Researcher: The target is an S-layer homology domain-containing protein from Solibacillus sp., possibly just one domain of it: MQRANVIHGSDGYFNPEGTLTRGQFAKILSLTMGIEAKGSATFQDVKSDYWAAGYISALADCNIVGGDRGNYKPNAPVTRAQFVAMLKRALHQ

The starting binder is a nanobody, with both chains numbered sequentially: QVQLVESGGGLVQAGGSLRLSCAASESTFTILIVGWFRQAPGPEREFVATILWDGGRTYYRNSVKGRFTISRDNAKNTVYLQMNNMKPEDTAVYYCAAIGSDPSDPDKLYLYWGQGTQVTVSS

This is the structural model for those sequences.
């Protein structure tokens, strides 16, 4: 069964019972920083029509987020270390 | 289990003020960041304001800077959004959101949303 906390595309914030994912946090950071969701960076596991793709690409272009061996892992939980690092980079511009 | 409860919404005339509150039900939840988002008719929630728990640093959407103030009361586990000089464009459902962890497993982060509170600004 799919988890009920994953709600379609633009509703990626609405997660009543799940851990924070890397895709959700990318959207939150991009919106908070006022970064337009248009970027050129790509990841093998992030299709262009994925609901968070623009946010992820834009943050990657700014070196706020990164992947591993071409993968971003947008549905993986954000670790505390990743949260701190991404937030620090975003806040220091 | 954490619940976020928003209150303070309602109807206000343009130029008026409202104060929203967001109270967390679980006192042992370690809050890292709290923010307010809003949703007018349409699919996207937009960022309004956020406050970091450790240093109290705040960030605002450009269109609300100088009009809205986010603050916190750590003793009450409550965050406030003071909204002044309100405009019809501020009409939306306002949601409180928090990222944090349970002390028993501090490496797992969770995102919680409140139920939303309607704010309507009439001209």

Where do they meet?

Modeller: On target helices bearing I28, L31, T32, R80, F83 and L91, and on a target loop running through G18, T19 and L20. The binder's CDR3 lies along that loop, CDR1 reaches F83, and CDR2 and the framework cover the region around T32. All the structures and outcomes here are a model's predictions, plausible but untested by experiment.

Researcher: What happens with P103->L and K108->R, both in CDR3?

Modeller: This variant ranks better and becomes the parent. Binder position 103 has no lasting contact either way, but R108 rests against target T19, which the lysine did not, perhaps helped by arginine's broad, flat tip. As the pose shifts, the backbones of binder L111 and target G18 form a hydrogen bond, and binder R45 bonds to target Y13. The two swaps share the credit.

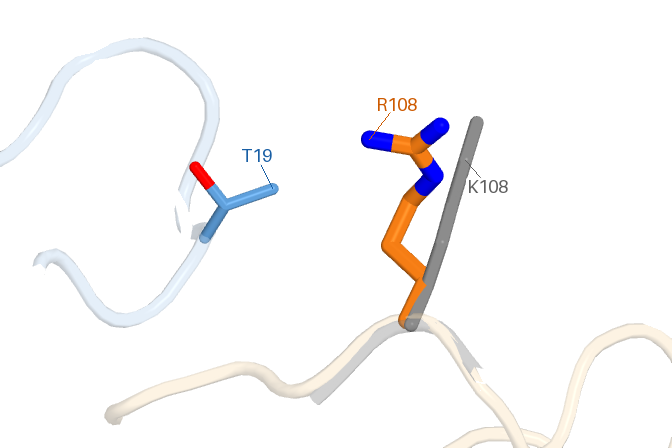
K108->R beside target T19, with the old side chain gray, the new one orange and target residues blue. In every panel, a dashed line is a polar contact in that particular model; a bond that most other predictions lack is treated as absent in the text.

Researcher: And L52->M in CDR2 with L111->Q in CDR3?

Modeller: It ranks far worse, with no reliable pose. In the parent, L52 touches target L87 and L91, while L111 nestles against target L20, Q24 and I28. A polar glutamine probably suits that largely hydrophobic patch poorly, though the methionine may contribute.

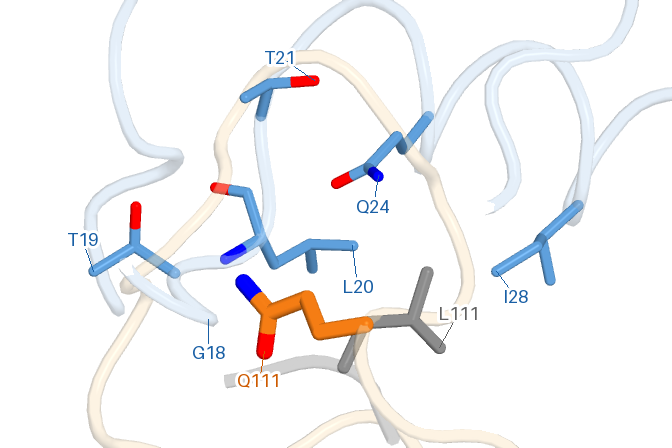
L111->Q overlaid on the parent's pose, near target L20, Q24 and I28.

Researcher: What about I33->S in CDR1 with Y110->S in CDR3?

Modeller: The ranking is about the same, so the parent stays. The small serines only graze what the larger residues covered: target F83 for I33, and target G18 and T19 for Y110. Binder L109 gains a backbone hydrogen bond to target V78 and contact with T79, which may compensate.

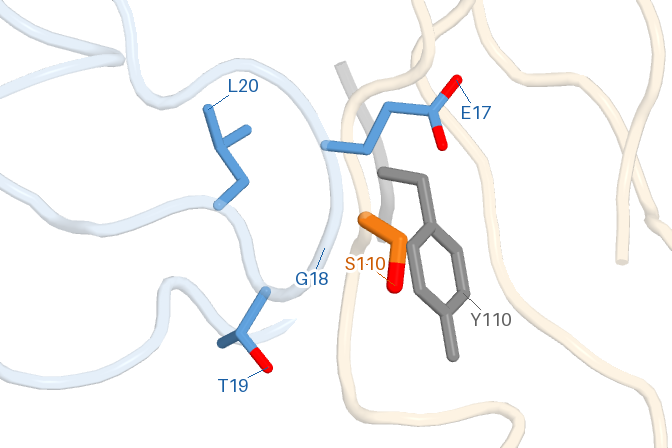
Y110->S beside target G18, T19 and L20.

Researcher: How do R57->N in CDR2 and P106->T in CDR3 fare?

Modeller: Together they rank worse. Binder position 57 gives up a faint touch on target L91, and position 106 loses its backbone hydrogen bond to target R80. The pose moves, and binder R45 leaves target Y13. Proline's rigidity may help shape CDR3, but neither swap is isolated.

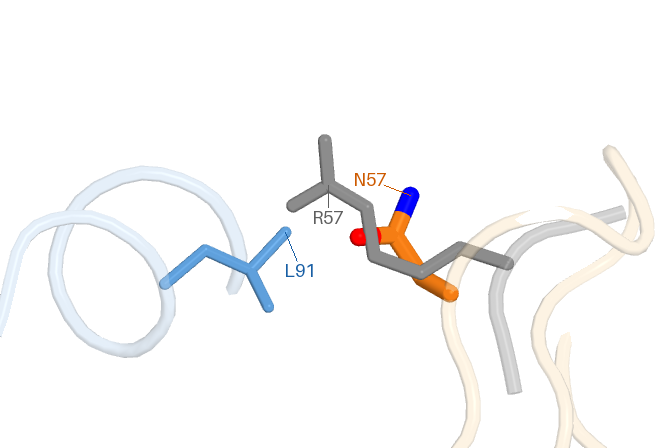
R57->N near target L91.

Researcher: Suppose CDR3 takes Y110->H and L111->Y.

Modeller: That ranks worse. H110 keeps target G18 but loses T19. Y111 retains the backbone bond to G18 and still meets target L20 and I28, trading Q24 for F14. Binder R108 also comes off T19, and R45 off target Y13, so the bulkier ring at 111 may be unsettling the fit.

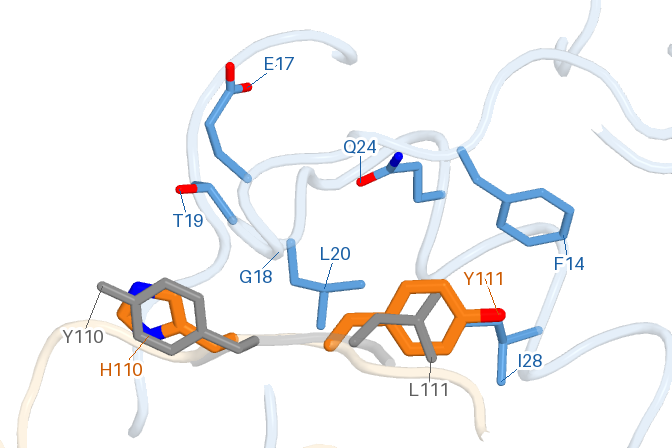
Y110->H and L111->Y among target F14, G18, T19, L20 and I28.

Researcher: What do S101->I and L109->V do in CDR3?

Modeller: The variant ranks better and takes over as parent. Where serine only brushed target R80, I101 sits against it, plausibly using the nonpolar stretch of arginine's side chain. V109 keeps leucine's backbone bond to target L20 and its packing with L20 and F83. Elsewhere, binder T50 gains a hydrogen bond to target T32, while binder Y59 loses target L91. The swaps' separate effects are unknown.

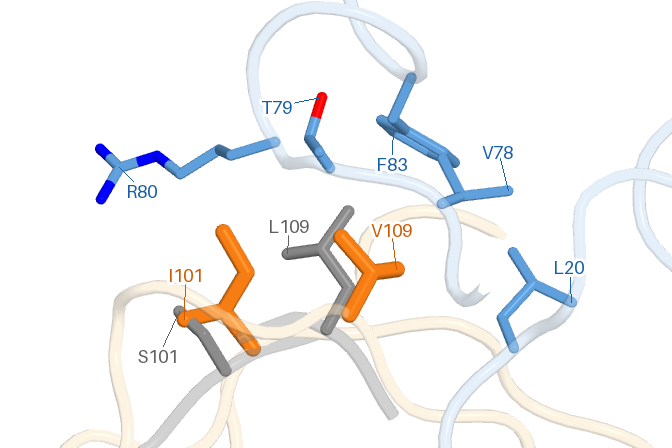
S101->I and L109->V near target L20, R80 and F83.

Researcher: Consider T50->D and Y59->M, both in CDR2.

Modeller: The result ranks far worse, and no dependable pose emerges. The parent's T50 both touches and hydrogen-bonds to target T32, and its Y59 lies over target T32 and M33. Aspartate may put a charge where it is costly to bury, while methionine lacks the ring's flat face.

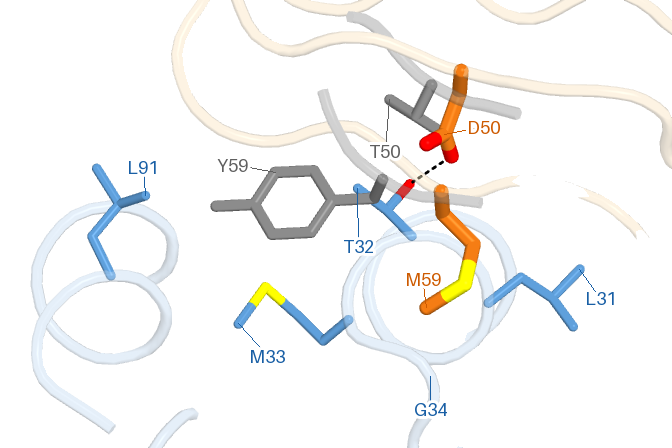
T50->D and Y59->M near target L31, T32 and M33.

Researcher: And V109->T with Y110->V in CDR3?

Modeller: These rank far worse, leaving the binder's placement uncertain. Threonine is shaped like valine but would bring a hydroxyl to hydrophobic target L20 and F83. That is a plausible cost, although removing tyrosine from target G18 and T19 could also matter.

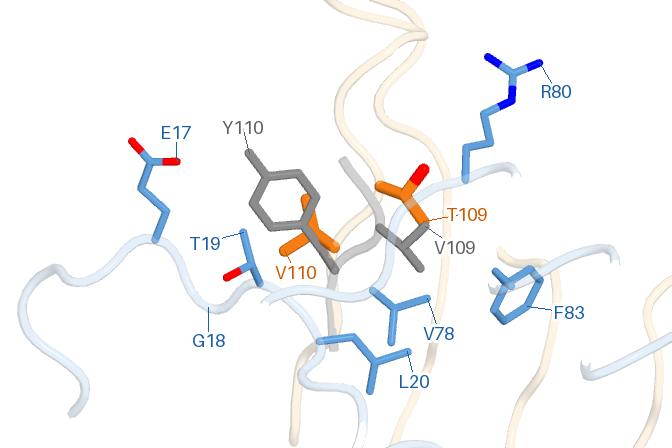
V109->T and Y110->V overlaid on the parent's pose, near target G18, T19, L20 and F83.

Researcher: What does D54->S do by itself in CDR2?

Modeller: It ranks better, making this the new parent. Neither aspartate nor serine holds a contact with the target, so direct contacts do not explain the gain. The pose shifts, and binder R108 now reaches target P77 as well as T19. Removing the charge may act indirectly.

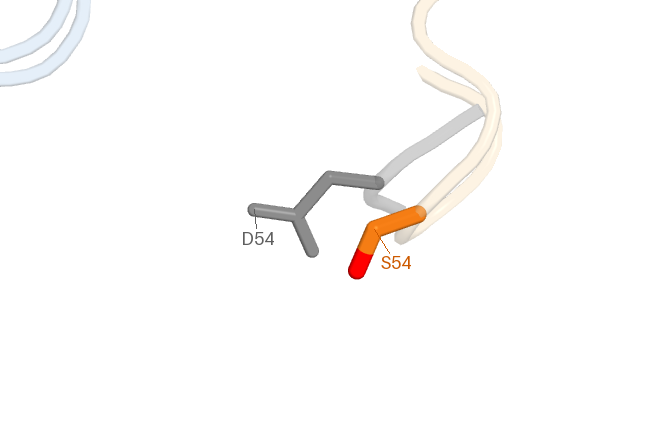
D54->S, with no target residue near enough to draw.

Researcher: What about Y59->R in CDR2 and L111->K in CDR3?

Modeller: That pair ranks far worse, without a trustworthy pose. The parent's Y59 covers target T32 and M33, and its L111 meets target L20 and Q24. Both swaps put flexible, positively charged side chains where uncharged ones pack, which probably suits these surfaces badly.

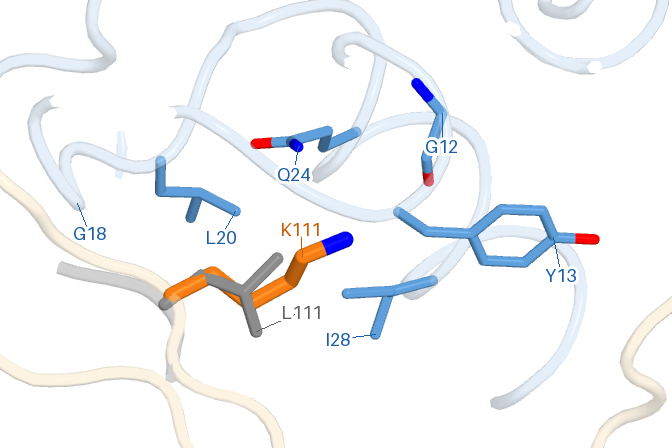
L111->K overlaid on the parent's pose, near target G18, L20, Q24 and I28.

Researcher: How does CDR3 respond to D107->L and R108->G?

Modeller: The variant ranks far worse, and its pose shifts. The backbone hydrogen bond between binder D107 and target R80 fades to a glancing contact with leucine. Glycine has no side chain to replace R108 against target T19 and P77, and it may also loosen the loop.

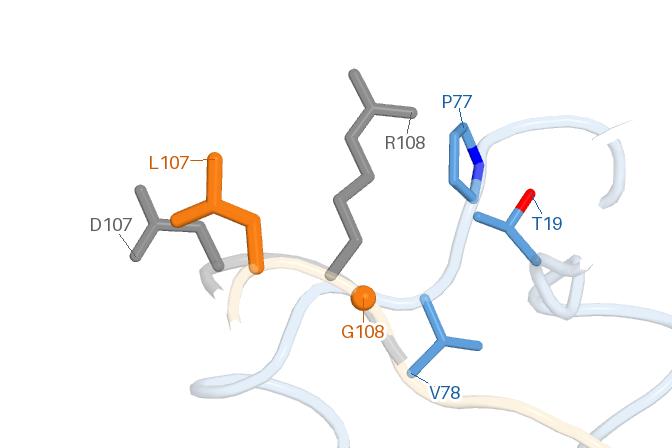
D107->L and R108->G near target T19, P77 and V78.

Researcher: And R57->L in CDR2 with D107->N in CDR3?

Modeller: It ranks far worse, even though N107 preserves the backbone bond to target R80. The pose shifts and binder position 57 loses its light touch on target L91, which hardly explains so large a drop. Aspartate's charge may be useful near R80, but that is only an inference.

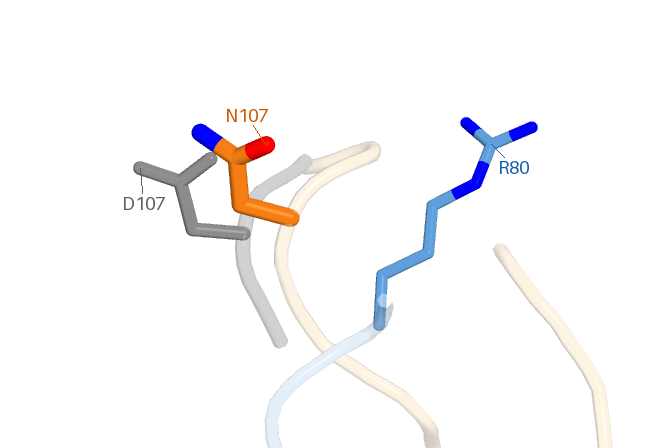
D107->N beside target R80.

Researcher: What comes of I33->N in CDR1 and R57->G in CDR2?

Modeller: They rank far worse, and the model cannot place the binder with confidence. Asparagine replaces a hydrophobic contact on target F83, while glycine removes a side chain that skims target L91. Serine at binder position 33 is tolerated in an earlier variant, so polarity alone is a doubtful explanation.

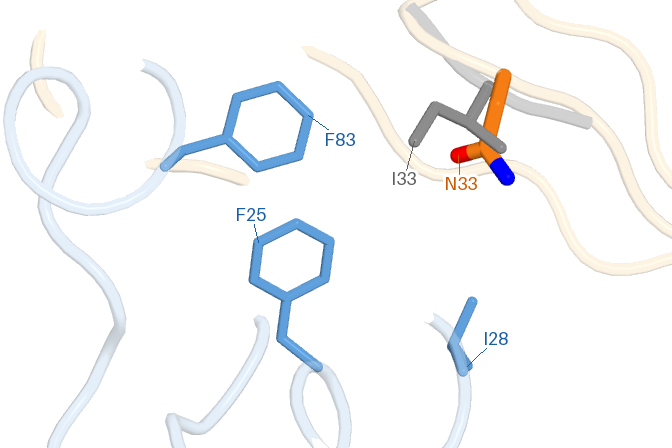
I33->N overlaid on the parent's pose, near target F25, I28 and F83.

Researcher: How about Y59->W alone, in CDR2?

Modeller: The ranking is essentially unchanged, and the parent is kept. Tryptophan covers target T32 and M33 as tyrosine does and extends to target L91, but binder L52 loses L91 in turn. The larger ring seems to take over a contact rather than add one.

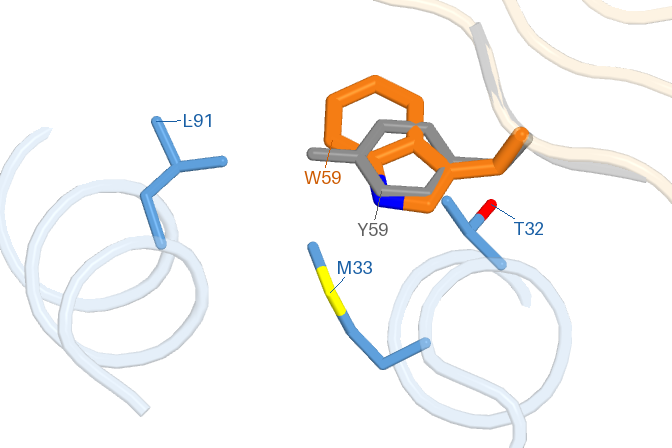
Y59->W against target T32, M33 and L91.

Researcher: Suppose R108->N joins Y110->S in CDR3.

Modeller: This ranks far worse and yields no convincing pose. Both swaps shorten side chains that rest on target T19, with R108 also covering target P77 and Y110 covering target G18. The earlier tolerance of S110 casts suspicion on losing R108, but the parent and accompanying swap differ there.

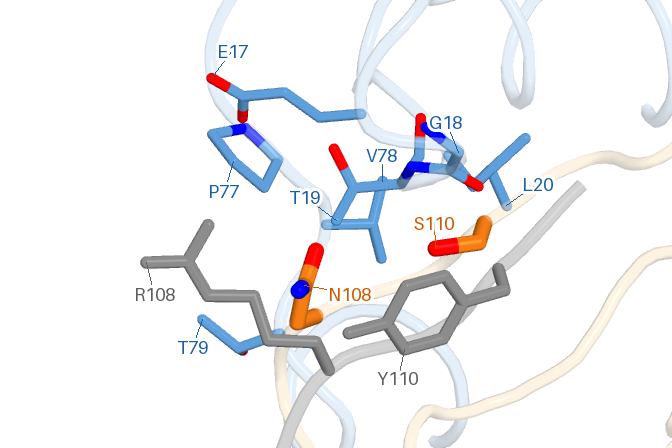
R108->N and Y110->S overlaid on the parent's pose, near target G18, T19 and P77.

Researcher: And R57->V in CDR2 with Y110->F in CDR3?

Modeller: The combination ranks far worse, with the pose unresolved. Phenylalanine keeps the ring that lies on target G18 and T19, and R57 only grazes target L91, so the contacts offer little explanation. Every variant replacing R57 ranks worse to some degree, though each carries another swap.

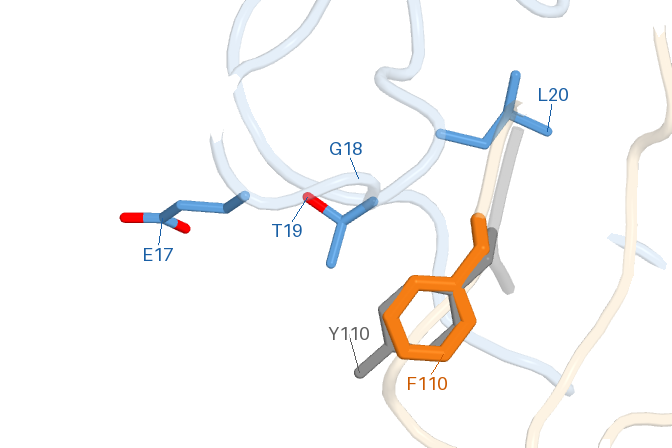
Y110->F overlaid on the parent's pose, beside target G18, T19 and L20.

Researcher: What about L32->F in CDR1 with Y110->Q in CDR3?

Modeller: It ranks far worse, and no firm pose is predicted. Binder L32 sits against target F83, where a bulkier ring might crowd the fit. Glutamine also removes the aromatic face from target G18 and T19, so either swap could be responsible.

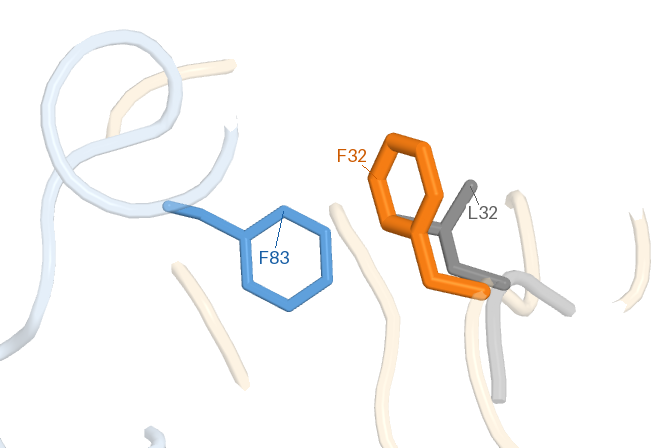
L32->F overlaid on the parent's pose, beside target F83.

Researcher: Which design is best overall?

Modeller: The one carrying D54->S, S101->I, P103->L, K108->R and L109->V. It ranks far better than the start, and its predicted interface is moderately confident.

Its sequence is: QVQLVESGGGLVQAGGSLRLSCAASESTFTILIVGWFRQAPGPEREFVATILWSGGRTYYRNSVKGRFTISRDNAKNTVYLQMNNMKPEDTAVYYCAAIGIDLSDPDRVYLYWGQGTQVTVSS

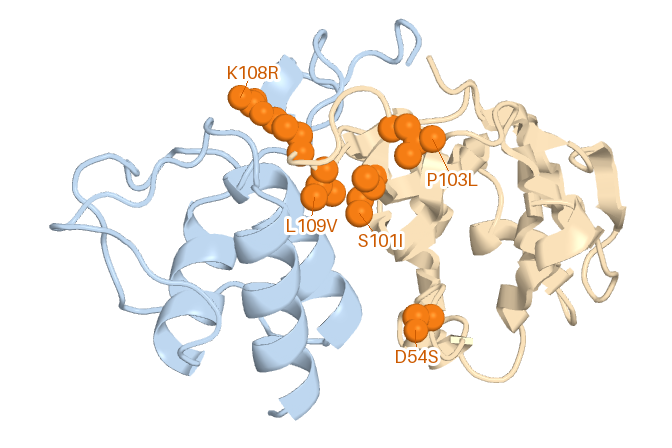
The final complex, with the target pale blue, the binder pale orange and side chains that differ from the start as orange spheres.

Researcher: So what does this target want from a binder?

Modeller: The predictions favor a CDR3 held by backbone hydrogen bonds, from binder D107 to target R80, V109 to target L20, and L111 to target G18. Around these, they favor aliphatic side chains: binder L32, I33, I99 and V109 on target F83; binder I99, V109 and L111 on target L20; and binder I101 against target R80. They also favor the long arginine at binder 108 across target T19 and P77. Tyrosine at binder 110 covers target G18 and T19, though serine passes in one setting.

Around target T32, the favored binder has framework F47, a small neutral threonine at 50 and an aromatic ring at 59, either tyrosine or tryptophan, with L52 meeting target L91. Serine is preferred to aspartate at binder 54, despite lying off the interface.

The predictions discourage charge at binder 50, 59 and 111, polar or bulky replacements at 111, a hydroxyl at 109, shortening R108, and replacing D107 or R57. These cautions come from paired swaps, so each is less certain for the individual position.